Engineer: The target is a cupin type-2 domain-containing protein from a Candidatus Rokubacteria bacterium.

Target sequence: MEERAMDELKVVRLDETEIVKFGPDAVYQLILGDDEGTTPIRTGIQTSQPGYVAPVHSHPYMEVLHILDGVAEAWLDGQEDRKVTLRKSDTIAIPPELPHSFRVVGDEVLRLLGTHASPKRIVNYKDGVKSDARGYRVLEP

Starting minibinder: GKIDYSKYDPEELMLRFLVASSDEIKAEIYEYMRKEYGPDFRDFFRSIAEENGIADFFDKQSDKIEKLLQ

The two are predicted to dock like this:
């Protein structure tokens, strides 16, 4: 009988996670997932300041955003006149291959839980900026 | 268990304060900052927050935690 890797609950404590900068106005903390792609989904928390606007982007998989605190507006690229307002406890699901964006509304910090239906972080930015080997947007000085 | 904050440089400590999962942990980090950086710690960390473009966030969280500690 071959011994498997331990069959245990996997616990991640947010305050012990790596903080990844998304620029001066946003940070990200991966809470489920790894660089090796060993989990079927990835989840993480993005904390964004007033004035933050996400780069227009898409994924080859579904993305789900759930609002923990603050207020966001979200829209599909080219449909800015049909943006939706998302408040605490609201959830939006973004189908694969649909370029989209969101912004922080008002003066309160936005915290959201993002779920990627993928073992790997893959982001296609409309502006053509590249991702690093871990799937994070390369920041310019 | 208690988190060992001594391994974090000031910028990381400030970021972890801002995104801490609970007010209890925020207060814990805030008191560590006060203890280790002395009576001017808030101005010191605010300058780091300003360099990172998040001074308003730092001010709001600091004000919130100071009210809780009253």

All structures and changes in binding here are computed predictions, unconfirmed by measurement.

What does Ala20Pro do in the binder's loop, where alanine grazes target Asp15?

Analyst: It is predicted to impair binding severely. No reliable pose emerges, perhaps because this loop needs a shape that alanine fits particularly well.

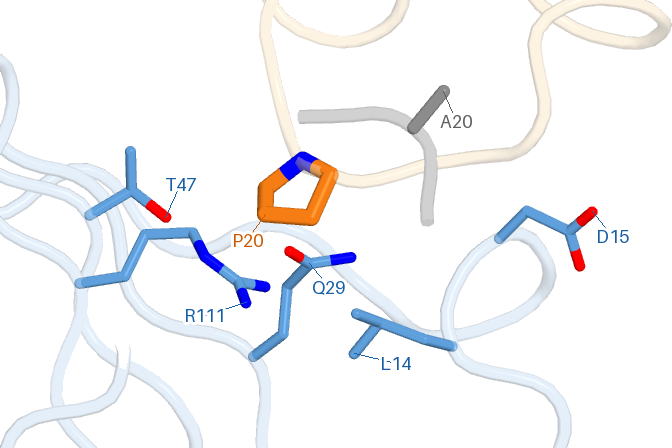
Ala20Pro, with the old side chain gray, the new one orange, and target residues including Leu14 and Asp15 blue. The close-ups each come from a single predicted structure, whose polar contacts are dashed; the text counts only contacts that most of the models share.

Engineer: And Phe57Pro in helix 4? The phenylalanine rests against target Thr47, Gln49 and Val109.

Analyst: Predicted binding hardly changes, so the starting sequence remains the working design. Proline makes no lasting contact and binder Lys60 loses its hydrogen bond, but binder Leu15 settles against target Ile19, possibly compensating.

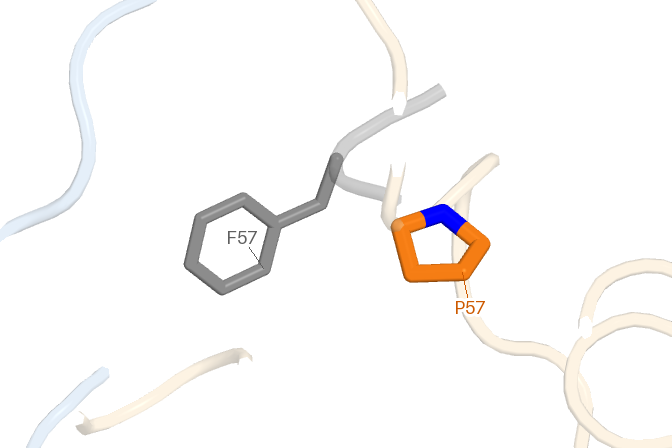
Phe57Pro, with the old binder superimposed on the new pose.

Engineer: What about Ile3Tyr, Glu11Trp and Arg16Leu? On the target, the isoleucine touches Asp15, the glutamate pairs with Lys21, and the arginine meets Ile19 while hydrogen-bonding to the backbone of Asp15 and Thr17.

Analyst: The modelled interaction gets far weaker, with no dependable pose. Losing helix 1's polar contacts is a plausible cause, though no mutation is isolated.

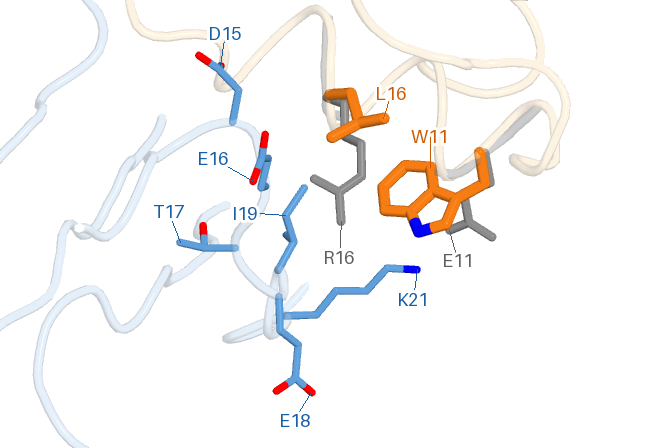
Arg16Leu and Glu11Trp overlaid on the earlier pose, near target Asp15, Thr17 and Lys21.

Engineer: Suppose Glu11Tyr and Arg16Asp replace those same polar residues, alongside Ile54Arg, where isoleucine touches target Gln49?

Analyst: That is predicted to destabilize the complex greatly. The pose is uncertain, but the new aspartate might be repelled by the acidic stretch around target Asp15.

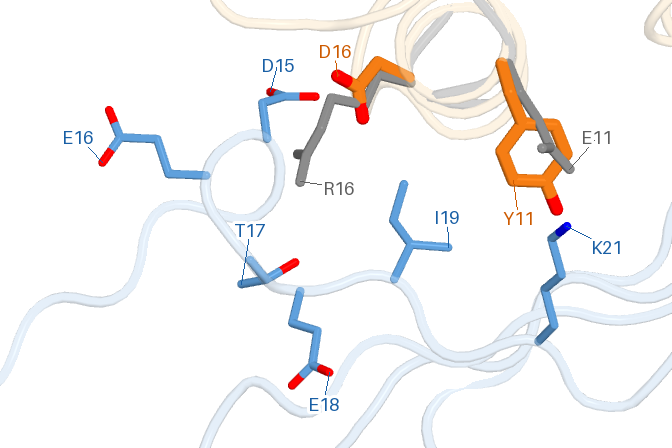
Arg16Asp and Glu11Tyr overlaid on the earlier pose, near target Asp15, Glu16 and Lys21.

Engineer: Binder Lys60 hydrogen-bonds to the backbone of target Asp107. How does Lys60Arg fare?

Analyst: The predicted effect is about neutral, and lysine stays. Arginine only brushes that aspartate, suggesting the bond contributes little.

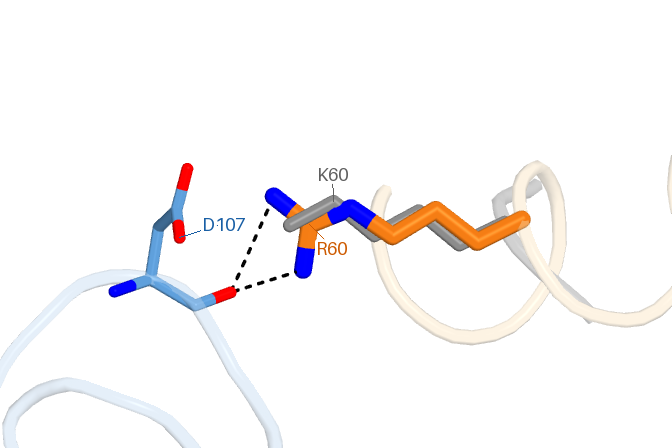
Lys60Arg beside target Asp107.

Engineer: What happens with Ala20Tyr, at the light contact with target Asp15?

Analyst: This mutant is predicted to bind far more weakly. It cannot be placed reliably, and the loop may have no room for a ring.

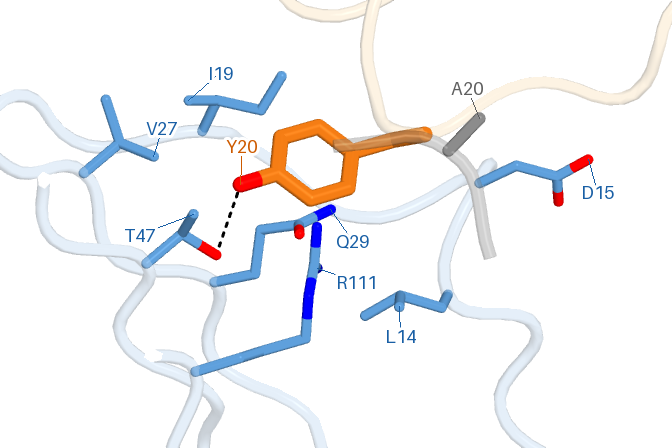
Ala20Tyr among target Leu14, Asp15, Gln29 and Thr47.

Engineer: And Leu15Tyr in helix 1? The leucine skims target Ile19, Lys21 and Val27.

Analyst: It is predicted to improve binding and joins the working design. Tyrosine lies against all three, so its broader side chain may fill that surface more fully.

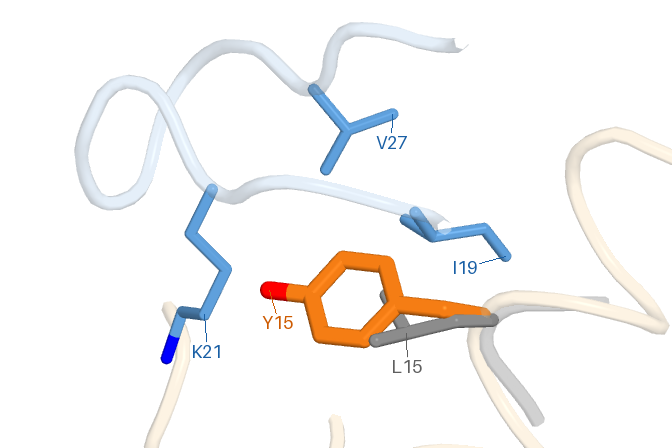
Leu15Tyr with target Ile19, Lys21 and Val27.

Engineer: What of Glu11Tyr, Val19Gln and Asn52Trp? The glutamate and helix 3's asparagine both bond to target Lys21, while the valine touches target Thr47.

Analyst: The predicted effect is strongly negative, leaving no trustworthy pose. Removing both of the lysine's partners could be responsible, as could making a nonpolar contact polar.

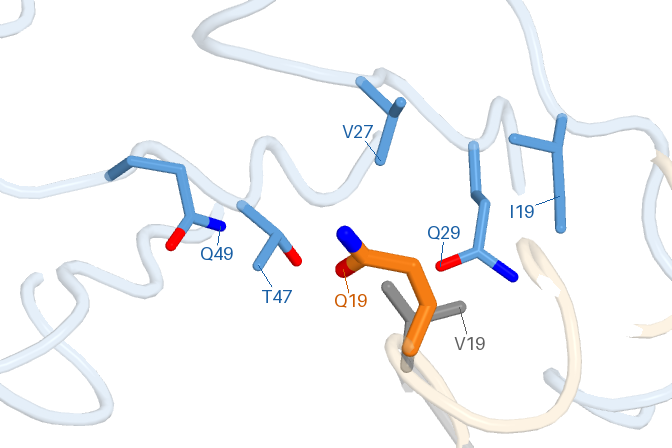
Val19Gln overlaid on the earlier pose, near target Val27, Gln29 and Thr47.

Engineer: How about Ile54Ala, Phe57Asp and Lys67Arg in helix 4? The isoleucine touches target Gln49, the phenylalanine meets target Gln49 and Val109, and the lysine has no lasting partner.

Analyst: Together they are predicted to stabilize the complex, and all three are carried forward. Binder Asp57 hydrogen-bonds to target Gln49 and still touches Val109. Binder Ala54 keeps its contact, while Arg67 makes none. Elsewhere, binder Val19 gains target Gln29 and binder Ser21 loses target Leu14. Giving the glutamine's amide a polar partner may help, but the credit cannot be divided.

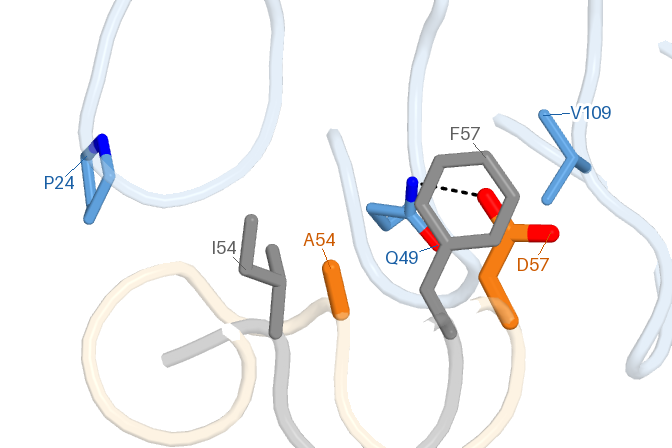
Phe57Asp and Ile54Ala with target Pro24, Gln49 and Val109.

Engineer: Glu11Val, Tyr15Lys and Ala20Gly alter the salt bridge to target Lys21, the ring over target Ile19, Lys21 and Val27, and the loop grazing target Asp15. What follows?

Analyst: The modelled interaction gets much weaker. The salt bridge disappears and the new lysine touches only target Ile19, although binder Lys60 regains its hydrogen bond. Lost packing and charge pairing probably contribute.

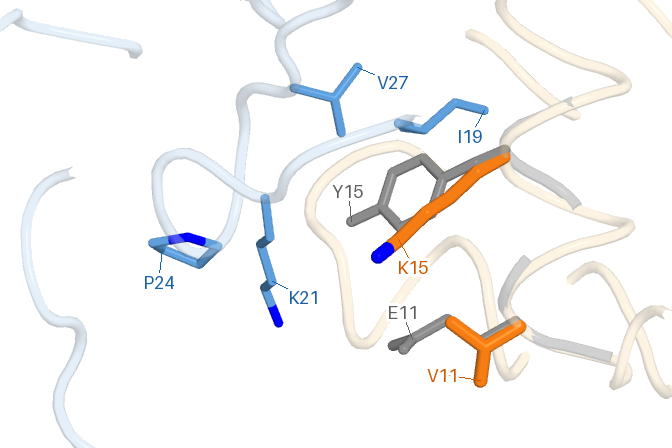
Tyr15Lys and Glu11Val with target Ile19, Lys21 and Val27.

Engineer: What about Arg16Gln alone, where arginine bonds to the target backbone and touches its Ile19?

Analyst: It is predicted to impair binding greatly. Glutamine retains the Ile19 contact but neither hydrogen bond. That suggests the backbone carbonyls of target Asp15 and Thr17 need arginine's reach and multiple donors.

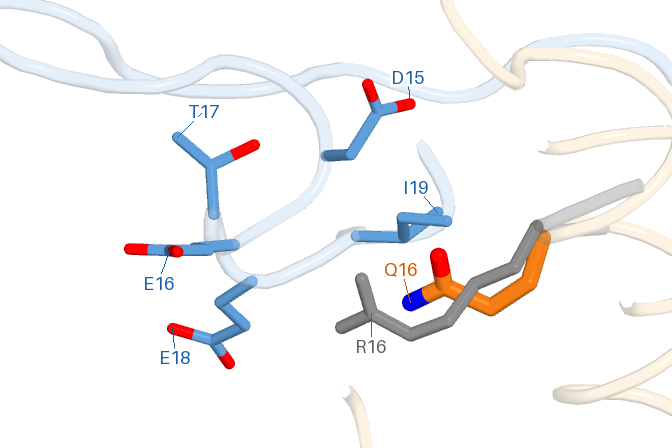
Arg16Gln with target Asp15, Thr17 and Ile19.

Engineer: And Ile3Lys, Arg16Tyr and Ala20Ser, changing that arginine and two loop residues that brush target Asp15?

Analyst: The mutant is predicted to bind much more weakly, despite new contacts. On the target, the lysine forms salt bridges with Asp15 and Glu16, the tyrosine bonds to Thr17's backbone, and the serine bonds to Asp15. However, binder Val19 leaves target Gln29 and Thr47 for Leu14, and binder Ser21 loses its backbone bond to target Asp15. The original arrangement apparently matters more than the additions.

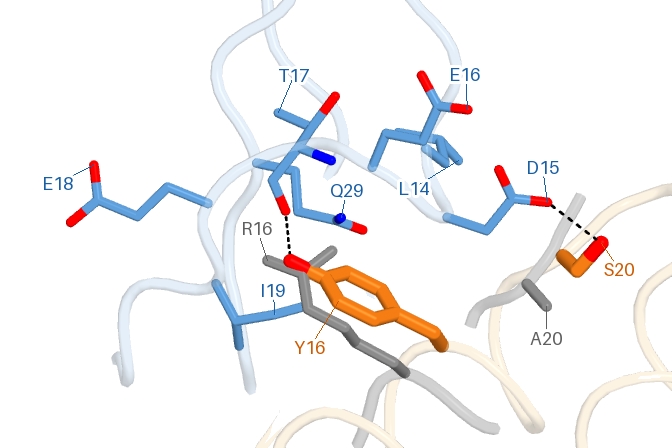
Arg16Tyr and Ala20Ser with target Asp15, Glu16, Thr17 and Ile19.

Engineer: What does Ile3Thr do, given isoleucine's faint contact with target Asp15?

Analyst: Predicted binding is essentially unchanged, so isoleucine stays. Threonine has no persistent contact, suggesting this position is peripheral.

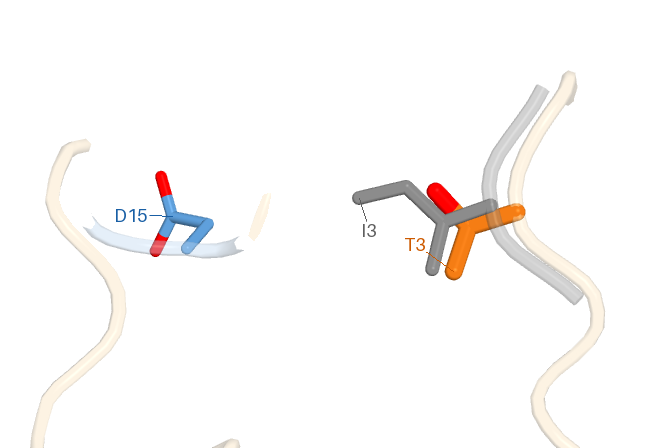
Ile3Thr near target Asp15.

Engineer: How do Arg16Met, Ala54Gly and Asp56Ala fare? The arginine holds the target backbone, the alanine touches target Gln49, and the aspartate has no regular partner.

Analyst: The predicted effect is negative. Methionine touches target Ile19, as binder Val19 now does, but cannot supply arginine's hydrogen bonds. Glycine scarcely reaches target Gln49 and may also loosen helix 4.

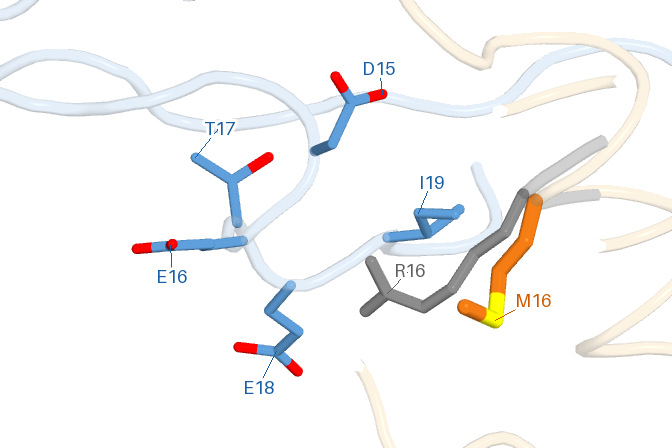
Arg16Met with target Asp15, Thr17 and Ile19.

Engineer: Consider Arg16Glu, Val19Gln and Ile25His. Besides the arginine's bonds, these involve the valine against target Gln29 and Thr47, and helix 2's isoleucine against target Asp15.

Analyst: They are predicted to destabilize the complex severely. With no reliable pose, charge reversal beside the target's acidic residues is only a possible explanation.

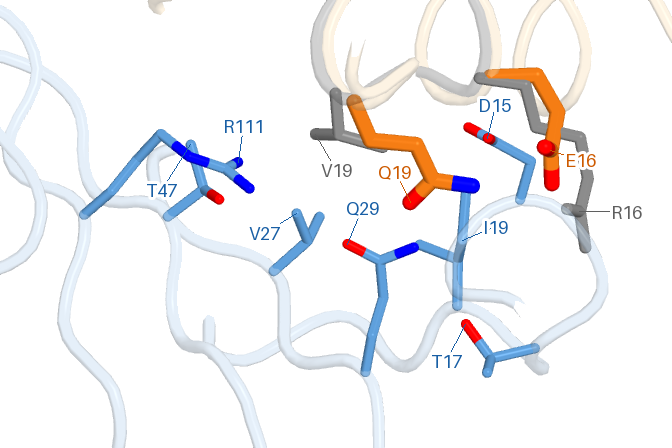
Val19Gln and Arg16Glu overlaid on the earlier pose, near target Asp15, Gln29 and Thr47.

Engineer: What about the reversal Tyr15Leu? The tyrosine covers target Ile19, Lys21 and Val27.

Analyst: The modelled interaction gets stronger, making this the working design. Leucine now sits against target Ile19 and Val27, and binder Ser21 regains target Leu14. The helix 4 mutations may have changed which residue fits best, though the contacts do not fully explain the switch.

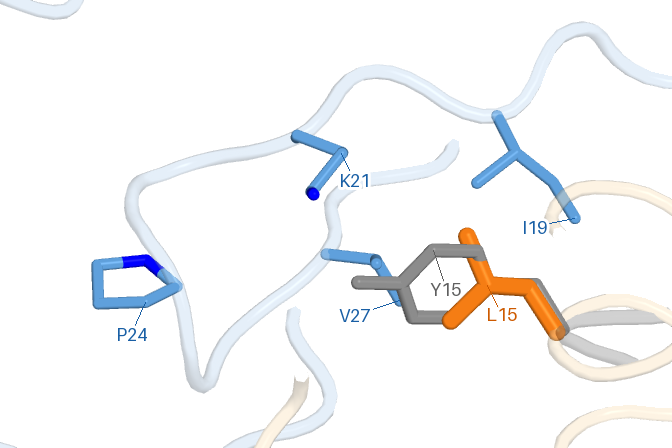
Tyr15Leu with target Ile19, Lys21 and Val27.

Engineer: And Ala20Val, where alanine still just reaches target Asp15?

Analyst: The predicted effect is sharply negative. Valine presses against that aspartate, binder Ser22 gains a backbone bond to it, and binder Val19 reaches target Ile19. Yet binder Arg16 loses its bond to target Asp15, and binder Ser21 leaves target Leu14. Even a modest change here seems to disturb the neighbours.

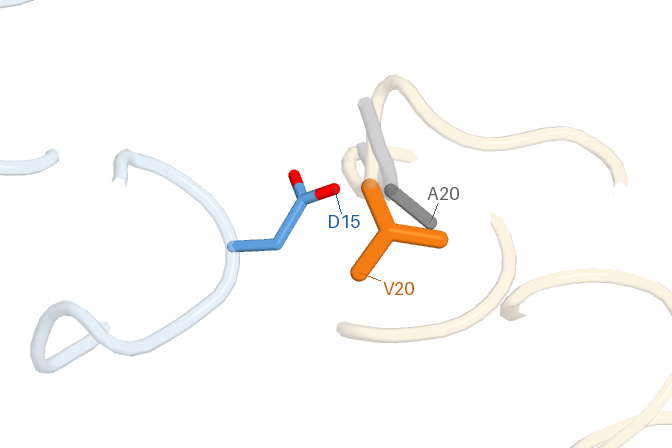
Ala20Val beside target Asp15.

Engineer: What does Ser21Arg do? This loop serine touches target Leu14 and bonds to target Asp15 through both backbone and side chain.

Analyst: It is predicted to impair binding. Arginine lies against the aspartate and keeps the backbone bond, but the side-chain bond and leucine contact vanish. A small hydroxyl seems to fit better than a long, positive side chain.

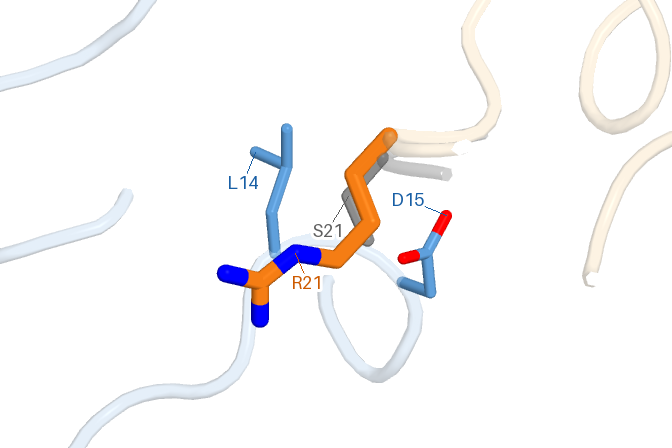
Ser21Arg with target Leu14 and Asp15.

Engineer: How about Arg16Met, Val19Leu and Lys60Arg? On the target, the arginine holds Asp15 and Thr17, the valine meets Gln29 and Thr47, and the lysine grazes Asp107.

Analyst: This mutant is predicted to bind far more weakly, and its placement is unresolved. Lys60Arg was about neutral earlier, so the lost hydrogen bonds or the larger leucine are likelier causes.

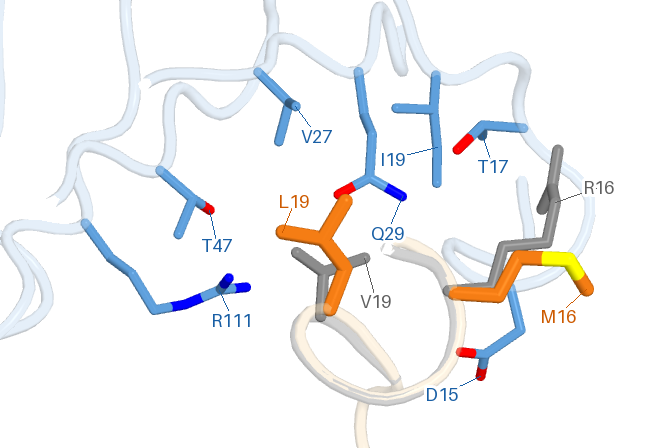
Val19Leu and Arg16Met overlaid on the earlier pose, near target Asp15, Thr17, Gln29 and Thr47.

Engineer: Which design comes out best overall?

Analyst: The one carrying Ile54Ala, Phe57Asp and Lys67Arg, with leucine restored at position 15. It is predicted to bind far more tightly than the start, with a confidently modelled interface.

Final sequence: GKIDYSKYDPEELMLRFLVASSDEIKAEIYEYMRKEYGPDFRDFFRSIAEENGAADDFDKQSDKIERLLQ

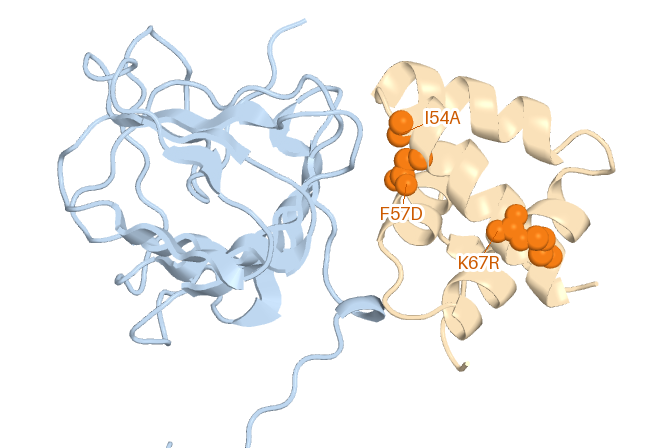
The final complex, with the target pale blue, the binder pale orange, and side chains that differ from the start as orange spheres.

Engineer: What does this target want from a binder?

Analyst: The predictions favor precise hydrogen bonding around target Asp15. Binder Arg16 reaches the backbone there and at Thr17, while a small serine at binder position 21 holds the aspartate, with Ala20 beside it and Ile25 providing packing.

They also favor nonpolar side chains on helix 1: binder Leu15 against target Ile19 and Val27, and binder Val19 against target Gln29 and Thr47. Binder Glu11 and Asn52 give target Lys21 acidic and polar partners. Near target Gln49, a small residue at binder position 54 and an acceptor at 57 look suitable, though their support comes only as a group with Arg67.

Binder positions 3 and 60 appear more tolerant. The predictions argue most clearly against replacing binder Arg16, putting proline or bulk at position 20, or trading Ser21 for arginine.